The target is a tetratricopeptide repeat protein from Gammaproteobacteria, and the sequence here may be only one domain of it. The binder is a minibinder of 93 residues.

Target sequence: MSAPHLVVDKQAAEQGDSSAQNELGVRYADGEDVPQNDRIAAIWLRKAAEQGNPSAHLNLGGVYERGQGVPQDYKLAYVWYSIATANGTIFGKTSQDNVAKKLTPAELAAAQTLAAQYFEKYQPKQ

Starting binder, the first parent sequence: SKELKEKIEKEILKLKKEFEEKAKKIKDLDEKKKLKLKLVKEVVKVIKKHADPKDKELRWDLFMAFLRRSSAFEDVLKNPKRAEELKKIVKNL

Predicted structure:
Amino acid sequence: MSAPHLVVDKQAAEQGDSSAQNELGVRYADGEDVPQNDRIAAIWLRKAAEQGNPSAHLNLGGVYERGQGVPQDYKLAYVWYSIATANGTIFGKTSQDNVAKKLTPAELAAAQTLAAQYFEKYQPKQ
Amino acid sequence: SKELKEKIEKEILKLKKEFEEKAKKIKDLDEKKKLKLKLVKEVVKVIKKHADPKDKELRWDLFMAFLRRSSAFEDVLKNPKRAEELKKIVKNL
């Protein structure tokens, strides 16, 4: 099949479906059925993460940790991984702890403050 | 190294595509889920084959990059028994 699931995902993603937005972001990061593009991937993953999609929190953390389509930023990686951890996402805490080791105490404190703000702001919308 | 990381990721992607093609031929949902867990085991073997066991950060990074790019991850998140199986598979990375 010439990627019928891509067509459905794009339509749903444009209509605001956060699961479709996350899947579309993953597709662009992988280059599956689309030309690989980290910048487009990050845009879709952020849209999903800001709607409270649990997979997108973990994925966006990885995007910042690796600098994929955005400048590498261990503080923002920590922030998104912290939200994934707080929502019980598997491997969120391990990812959070690993990037915490790359932060100074001052950076970690700032990231924790920002994580609390983002956690309140970016919960799933009903 | 960057070159080693890219080489390992290309091998993982090849495995993923092979297993996804197999999964398309399977009608039973439970068999598909078992195939997805088998893929995870094979990815861990590739990582262990090529990445130094002392470089746990690299091993974890390679694994999480794979997992984040997999539809199987969503299924695992919804099923506590499958999540425990996944944790056991990766315990010794």

Every structure and every verdict on binding below is computed, not measured: each rests on how a structure prediction model judged the interface.

## Design 1: L67Y and L77M

Take two leucines of the binder, L67 in helix 3 and L77 in helix 4, and make the mutations L67Y and L77M. Does this variant represent an improvement in binding to the target?

Result: Yes, a predicted improvement, and the pair becomes the new parent sequence. L67 packs only on the target's F91, whereas Y67 reaches L58, I90 and F91. M77 trades the target's T89 for I90. The binder also shifts a little in its pose. A larger, aromatic side chain at 67 probably covers more of this greasy patch, but the two mutations arrive together, so neither can claim the gain.

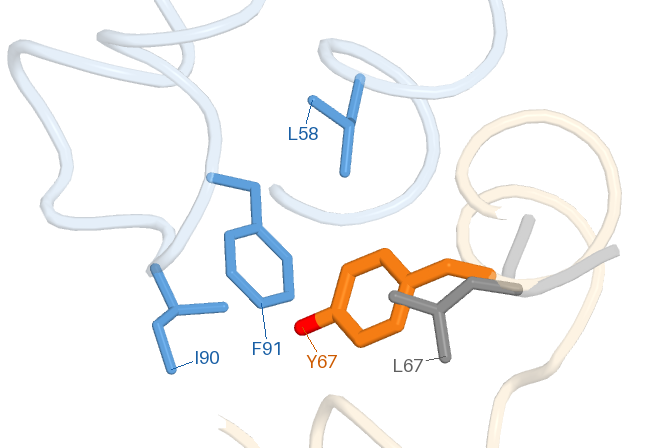
Close-up of L67Y, with the old side chain in gray, the new one in orange and target residues L58, I90 and F91 in blue. Throughout, dashed lines are the polar contacts of just the one model drawn; some don't hold up in repeat predictions, and the text doesn't count them.

## Design 2: R68K and V90I

Now R68 in helix 3 becomes lysine and V90 in helix 5 becomes isoleucine. Do R68K and V90I reduce how well the binder holds onto the target?

Result: Yes, the predicted hold is greatly reduced, and the parent sequence stays. In the parent, R68 packs on the target's L58, N59 and G62, and its backbone hydrogen-bonds to N59. K68 keeps only the packing on N59, while still placing a positive charge near the target's R66. I90 stays on F91, as V90 did. The binder's E9 also loses its salt bridge with R66. The thinner contact at 68 may be part of the reason, though the pair can't be separated here.

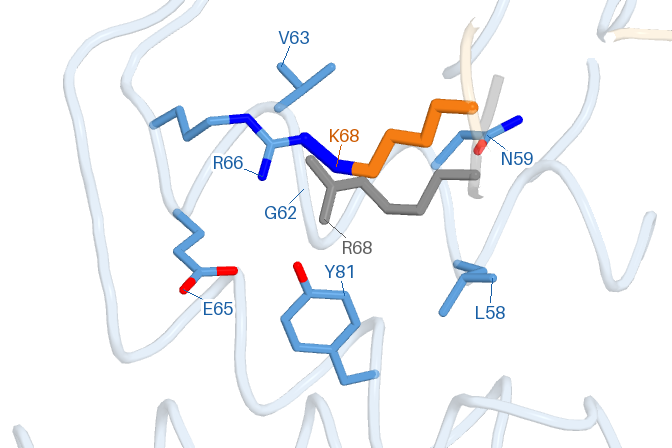
Close-up of R68K, with target residues L58, N59, G62, V63, E65, R66 and Y81.

## Design 3: R68L and R69L

What if both neighboring arginines of helix 3 become leucine? With R68L and R69L in place, does the binder bind better or worse than the parent sequence?

Result: Far worse, by prediction, so the parent sequence stays. Look at what R69 does beforehand: it packs on the target's V26 and A29 and forms a salt bridge with D30. Leucine carries no charge, so that salt bridge can't survive, which probably hurts. The model finds no placement it trusts for this variant, so the new contacts can't be read, nor the blame divided.

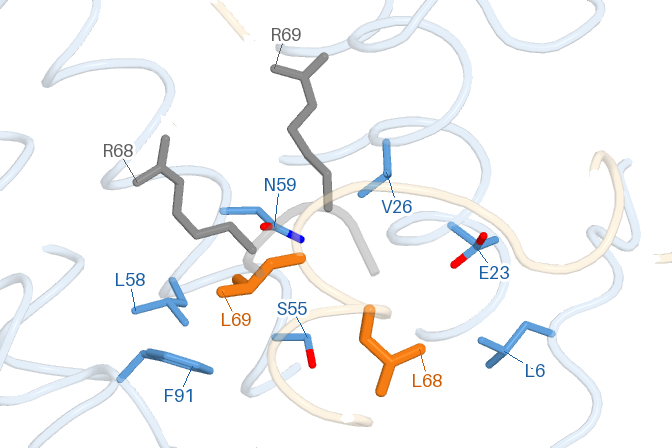
Close-up of R69L and R68L, with target residues L6, E23, V26, S55, L58, N59 and F91.

## Design 4: F63Y and R68F

Suppose F63 and R68, both in helix 3, become tyrosine and phenylalanine. Would the binder bind better or worse after F63Y and R68F?

Result: Worse, the model predicts, and the parent sequence stays. Y63 still packs on the target's F91. F68 packs on L58, N59, G62, R66 and Y81, which is more of the target than R68 touches. So why the drop? The pose shifts, the backbone hydrogen bond from 68 to N59 goes, and so does the salt bridge between the binder's E9 and the target's R66. The contacts don't settle which matters, but extra packing alone clearly doesn't secure a better prediction.

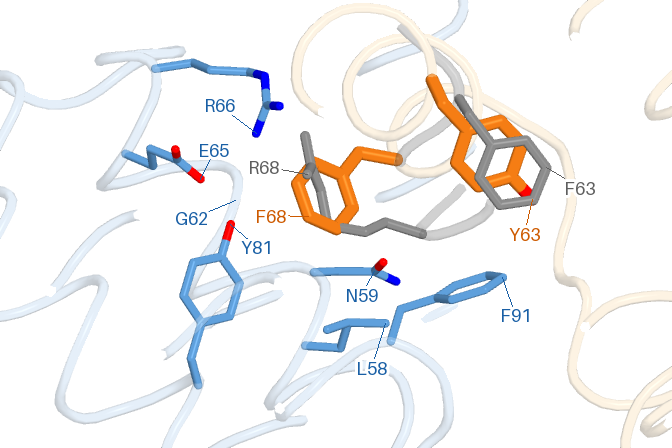
Close-up of R68F and F63Y, with target residues L58, N59, G62, E65, R66, Y81 and F91.

## Design 5: A65L and R69K

Assume A65L and R69K are introduced, both in helix 3. Is binding to the target predicted to drop?

Result: No, it is predicted to stay about level, and the parent sequence is kept. A65 hardly meets the target's R66, while L65 packs against it. K69 still packs on V26 and still forms the salt bridge with D30, though it gives up A29. Lysine keeps arginine's positive charge, which probably explains why the swap is tolerated. Elsewhere the binder's W60 gains a hydrogen bond to S95, and E9 loses its salt bridge with R66.

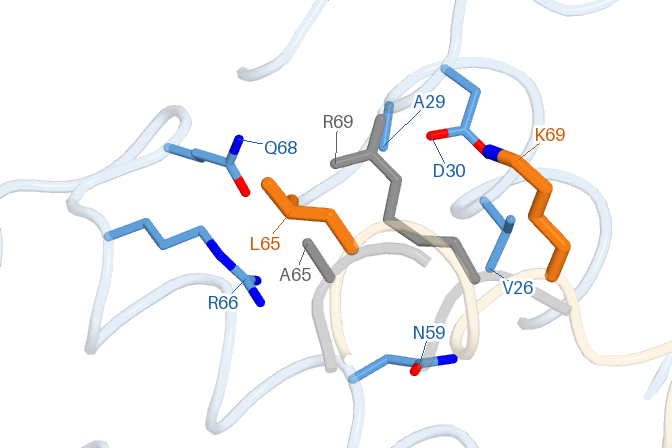
Close-up of R69K and A65L, with target residues V26, A29, D30, N59, R66 and Q68.

## Design 6: Y67E and R69E

Here two positions on helix 3 both turn acidic. Does the variant with Y67E and R69E represent an improvement in binding to the target?

Result: No, a large predicted regression; the parent sequence stays. Y67 packs on the target's L58, I90 and F91, a setting where a charged glutamate is likely out of place. R69 pairs with the target's D30, and a glutamate there would bring negative toward negative. Either change could do harm. The model offers no reliable pose, so the actual new contacts remain unknown.

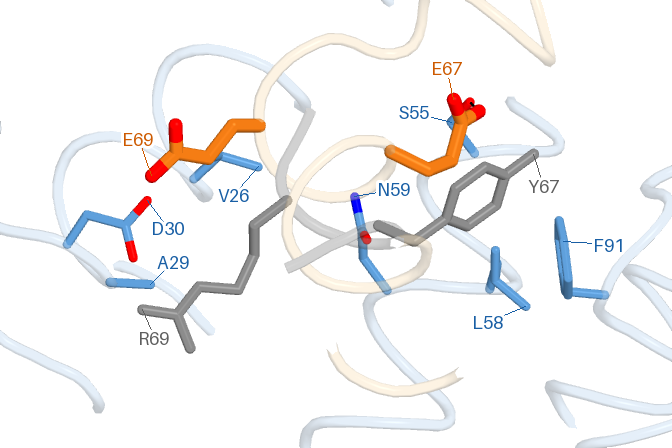
Close-up of R69E and Y67E, with target residues V26, A29, D30, S55, L58, N59 and F91.

## Design 7: K24R and L86V

K24 lies in helix 1 and L86 in helix 5. Do K24R and L86V reduce how well the binder holds onto the target?

Result: No, the predicted hold is essentially unaffected, and the parent sequence stays. K24 has no steady partner on the target; R24 packs on H5. V86 is smaller than leucine but still packs on F91, and the binder's K87 now joins it there. Both mutations are conservative, keeping charge at 24 and a greasy side chain at 86, which fits a quiet result.

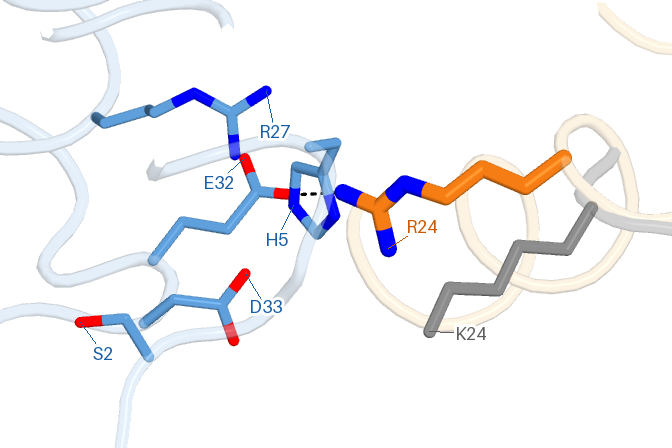
Close-up of K24R, with target residues S2, H5, R27, E32 and D33.

## Design 8: E9L and M64L

Next, E9 in helix 1 and M64 in helix 3 both become leucine. Does the E9L and M64L variant bind better or worse than the parent sequence?

Result: Far worse, as predicted, and the parent sequence stays. E9 holds a salt bridge with the target's R66, which an uncharged leucine can't make. M64 packs on L58 and F91, and leucine is greasy too, so its share of the damage is hard to judge. The model is unsure how this variant sits, and the contacts give no further help.

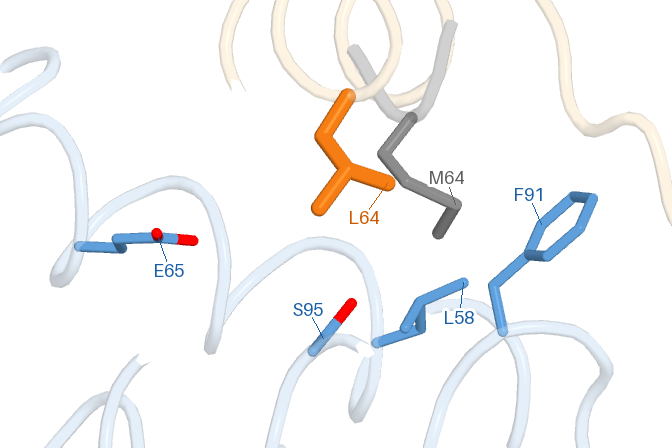
Close-up of M64L, with target residues L58, E65, F91 and S95.

## Design 9: W60N

This one is a single mutation in helix 3. Would the binder bind better or worse after W60N?

Result: Much worse, according to the prediction, so the parent sequence stays. W60 packs on the target's F91 and T94. Asparagine is small and polar, so it likely can't replace that broad aromatic surface. No trustworthy pose comes back for the variant, but with only one mutation made, the predicted loss belongs to position 60.

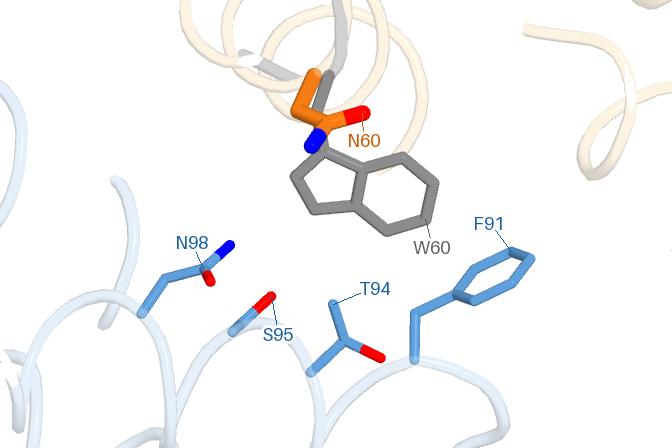
Close-up of W60N, the variant laid onto the earlier design's pose, with target residues F91, T94, S95 and N98.

## Design 10: D61Q

Assume D61Q is introduced, next door in helix 3. Is binding to the target predicted to drop?

Result: Yes, it is predicted to drop, and the parent sequence stays. D61 forms a salt bridge with the target's R66, even though it also sits near E65, another negative charge. Q61 is polar but uncharged and only just meets R66. Losing the charge pairing probably costs more than easing the repulsion from E65 returns.

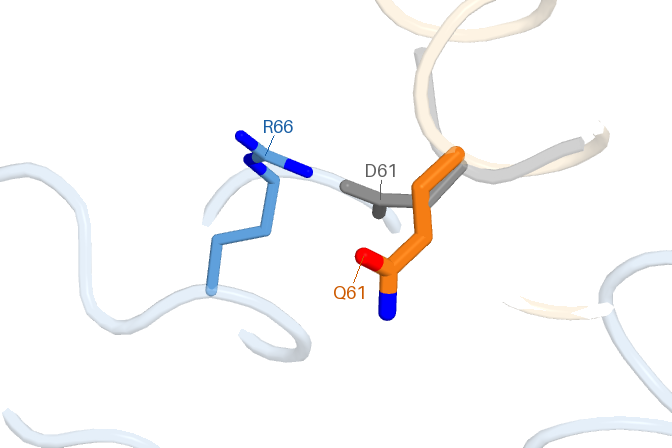
Close-up of D61Q, with target residue R66.

## Design 11: Y67L and R69N

Position 67 returns to leucine while R69 becomes asparagine. Does the variant with Y67L and R69N represent an improvement in binding to the target?

Result: No, a predicted regression; the parent sequence stays. L67 keeps the target's F91 but lets go of L58 and I90. N69 packs on A29 and N59, and its backbone hydrogen-bonds to N59, yet the salt bridge with D30 is gone. The uncharged asparagine can't restore it, a likely part of the cost. The pose shifts as well, so the two mutations can't be weighed separately.

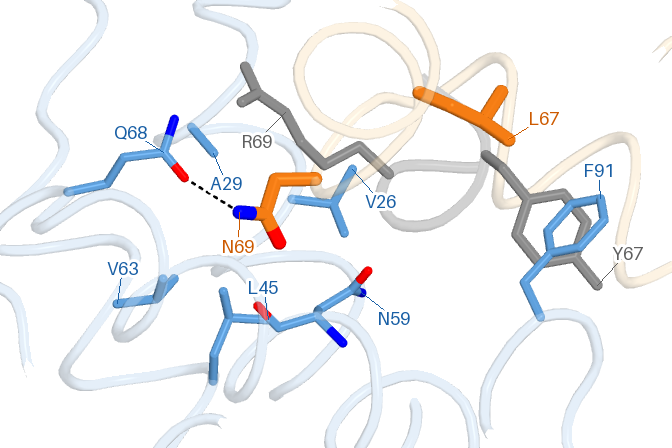
Close-up of R69N and Y67L, with target residues V26, A29, L45, N59, V63, Q68 and F91.

## Design 12: M64W

If a greasy contact is useful, is a bigger one more useful? Does M64W reduce how well the binder holds onto the target?

Result: Yes, the hold is greatly reduced in the prediction, and the parent sequence stays. M64 packs on the target's L58 and F91. Tryptophan is much bulkier, and perhaps there isn't room for it. The model can't place this variant with confidence, so that remains a guess.

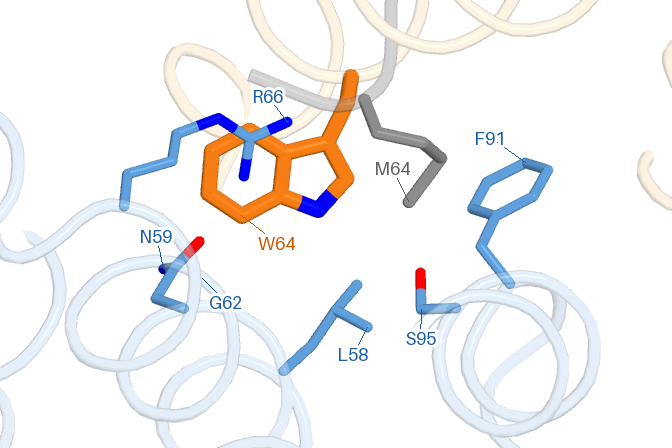
Close-up of M64W, with target residues L58, N59, G62, R66, F91 and S95.

## Design 13: A72G

A72 lies in the loop between helices 3 and 4 and has no steady contact with the target. Does the A72G variant bind better or worse than the parent sequence?

Result: Better, the model predicts, and A72G joins the parent sequence. The backbone of G72 now hydrogen-bonds to the target's E23. Glycine has no side chain, which may let the backbone come closer. Elsewhere the binder's E57 gains a salt bridge with K101 and W60 a hydrogen bond to S95, while Y67 gives up I90 and R68 gives up L58.

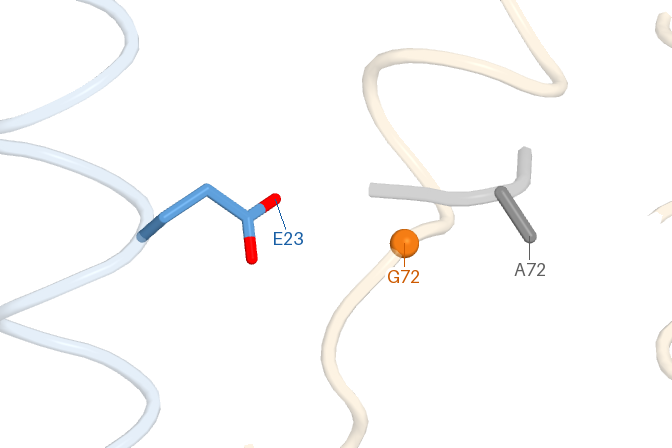
Close-up of A72G, with target residue E23.

## Design 14: M64N

Back to position 64, this time with a small polar side chain. Would the binder bind better or worse after M64N?

Result: Far worse, by prediction, and the parent sequence stays. M64 packs on the target's L58 and F91; N64 has only glancing contact with E65 and Y81. A polar side chain is probably a poor match for the greasy pair it leaves behind. Two salt bridges also vanish, from the binder's E9 to R66 and from its E57 to K101.

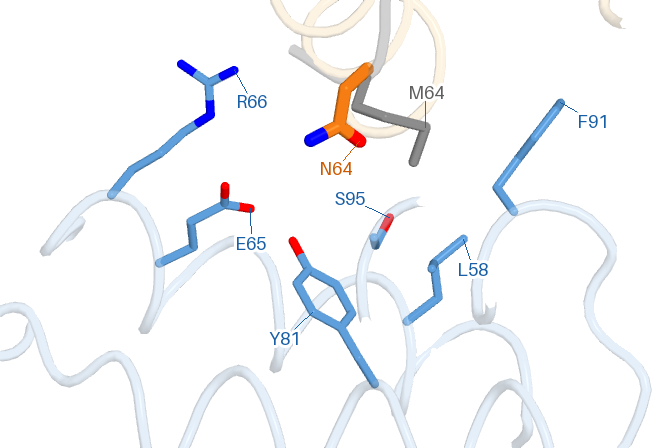
Close-up of M64N, with target residues L58, E65, R66, Y81, F91 and S95.

## Design 15: R68K

Here R68K stands alone, in the current parent sequence. Is binding to the target predicted to drop?

Result: Yes, it is predicted to drop, so the parent sequence stays. R68 packs on the target's N59 and G62. K68 keeps G62 and gains packing and a hydrogen bond at Y81, but loses N59. Both side chains are positive and both sit near the target's positive R66, so lysine doesn't relieve that repulsion. The new hydrogen bond evidently doesn't make up the difference.

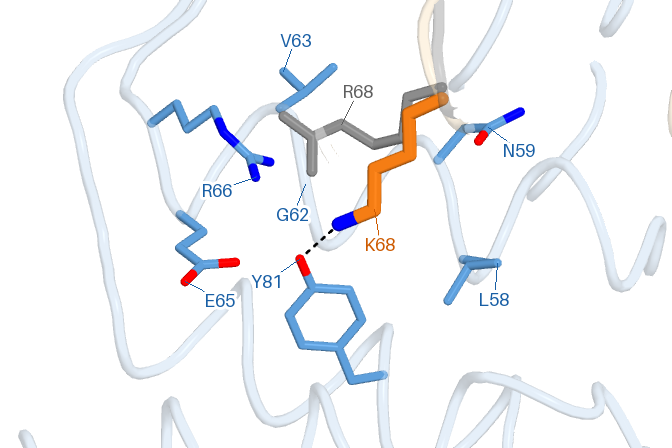
Close-up of R68K, with target residues L58, N59, G62, V63, E65, R66 and Y81.

## Design 16: K16Q and E20Q

Two charged residues of helix 1 become glutamine. Does the variant with K16Q and E20Q represent an improvement in binding to the target?

Result: Neither an improvement nor a regression; predicted binding is about the same, and the parent sequence stays. K16 has a salt bridge with the target's D30, which Q16 replaces with a hydrogen bond. E20 sits near D30 and E32, negative beside negative, whereas Q20 hydrogen-bonds to D30 and packs on E32. Perhaps the lost attraction and the eased repulsion cancel.

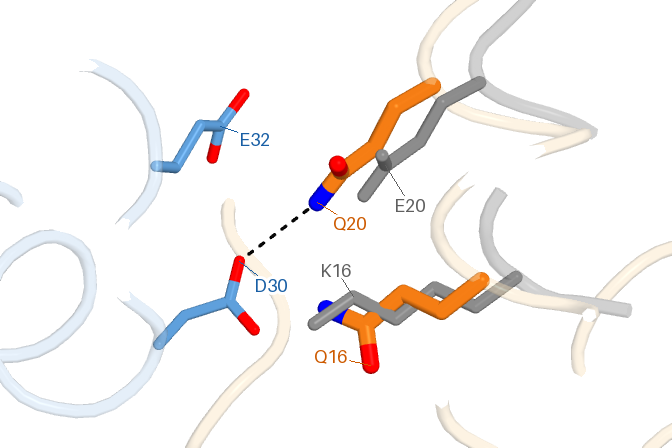
Close-up of E20Q and K16Q, with target residues D30 and E32.

## Design 17: E9F

What does a large aromatic do at position 9 of helix 1? Does E9F reduce how well the binder holds onto the target?

Result: Yes, the predicted hold is reduced, and the parent sequence stays. E9 has a salt bridge with the target's R66, while F9 finds no steady contact at all. An uncharged ring can't replace that pairing, a likely contributor. Other contacts go too, among them the salt bridge from the binder's E57 to K101.

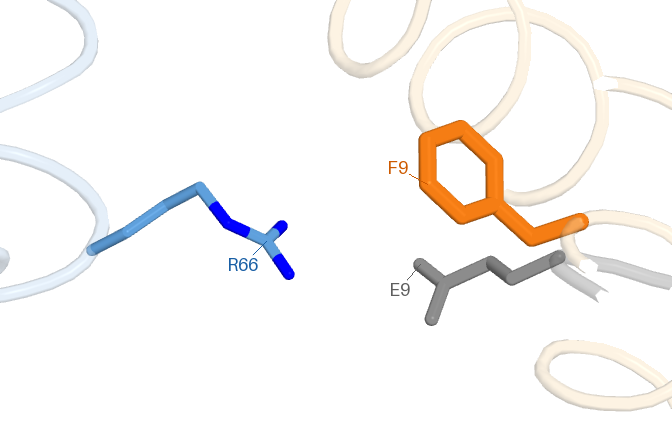
Close-up of E9F, with target residue R66.

## Design 18: E20R and R68Q

Now the charge at 20 in helix 1 is reversed, and the charge at 68 in helix 3 is removed. Does the E20R and R68Q variant bind better or worse than the parent sequence?

Result: Better, as predicted, and both mutations enter the parent sequence. E20 sits near the target's acidic D30 and E32; R20 forms a salt bridge with D30. Q68 hydrogen-bonds to the backbone of L58 and to R66 and Y81. Both changes replace like charges facing each other with attractive contacts, a plausible reason for the gain, though its split between them is unknown. The binder's E9 loses its salt bridge with R66 along the way.

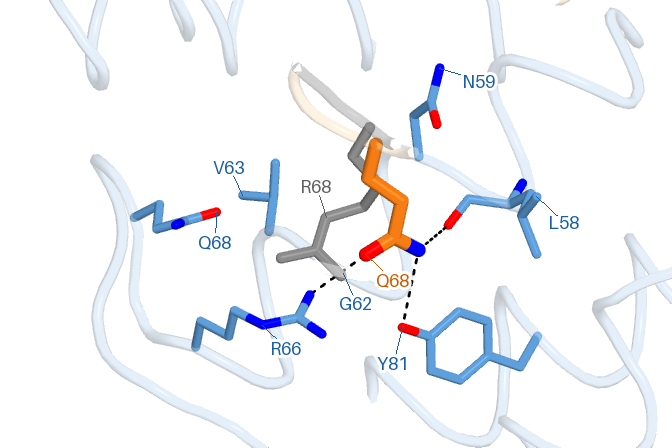
Close-up of R68Q, with target residues L58, N59, G62, V63, R66, Q68 and Y81.

## Design 19: D61W and R69M

Finally, D61 and R69 of helix 3 both give up their charges. Would the binder bind better or worse after D61W and R69M?

Result: Much worse, the model predicts, and the parent sequence stays. D61 has its salt bridge with the target's R66, and R69 has one with D38 plus a hydrogen bond to the backbone of A29. Neither replacement can form a salt bridge. W61 packs on I90, M69 hardly meets F91, and the binder sits in a different pose. The lost charges probably matter, but their shares can't be told apart.

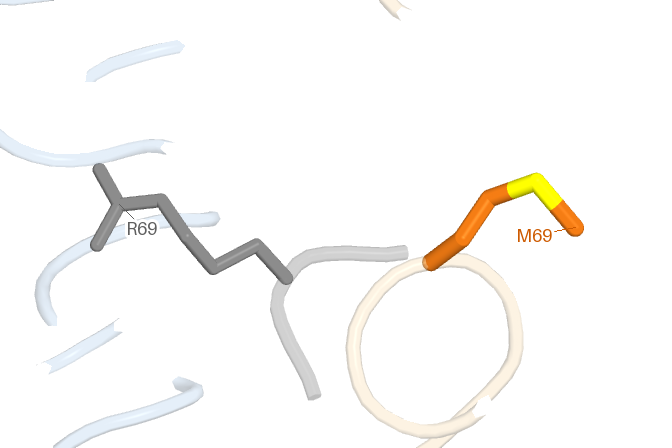
Close-up of R69M, the old binder laid onto the new pose, with no target residue close enough to be drawn.

## The best design

The overall best is the parent sequence from design 18, carrying L67Y, L77M, A72G, E20R and R68Q. Its binding is predicted to be far better than that of the starting binder.

Final sequence: SKELKEKIEKEILKLKKEFREKAKKIKDLDEKKKLKLKLVKEVVKVIKKHADPKDKELRWDLFMAFYQRSSGFEDVMKNPKRAEELKKIVKNL

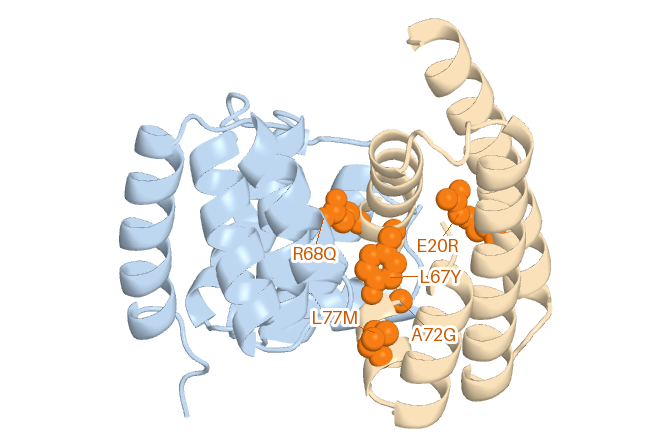
The whole final complex, target in pale blue and binder in pale orange, with the side chains that differ from the start as orange spheres.

## What this target wants from a binder

What do the predictions favor? First, a greasy, well-fitted center on helix 3. W60, M64 and Y67 meet the target's F91, with L58 beside it. Position 60 wants its broad aromatic, since asparagine fails alone. Position 64 wants methionine: tryptophan and asparagine each fail alone, and leucine fails alongside E9L. Position 67 seems to favor tyrosine, though every test there came with a second mutation.

Second, charges that answer the target's own. D61 should stay acidic opposite R66, as D61Q shows by itself. Position 69 appears to need a positive charge near D30 and D38: lysine is tolerated, while leucine, glutamate, asparagine and methionine all accompany losses. On helix 1, a positive residue at 20 suits D30, but its benefit is seen only together with R68Q. E9 is worth keeping when other changes are tried, though the best design no longer shows its salt bridge.

Third, a neutral, polar side chain at 68, beside R66. Glutamine is in the best design, lysine loses by itself, and the greasy replacements lose in company. In the loop, glycine at 72 is favored on its own evidence.

What should be avoided? Like charges facing each other, polar or oversized replacements at 64, and the loss of charge at 61 or 69.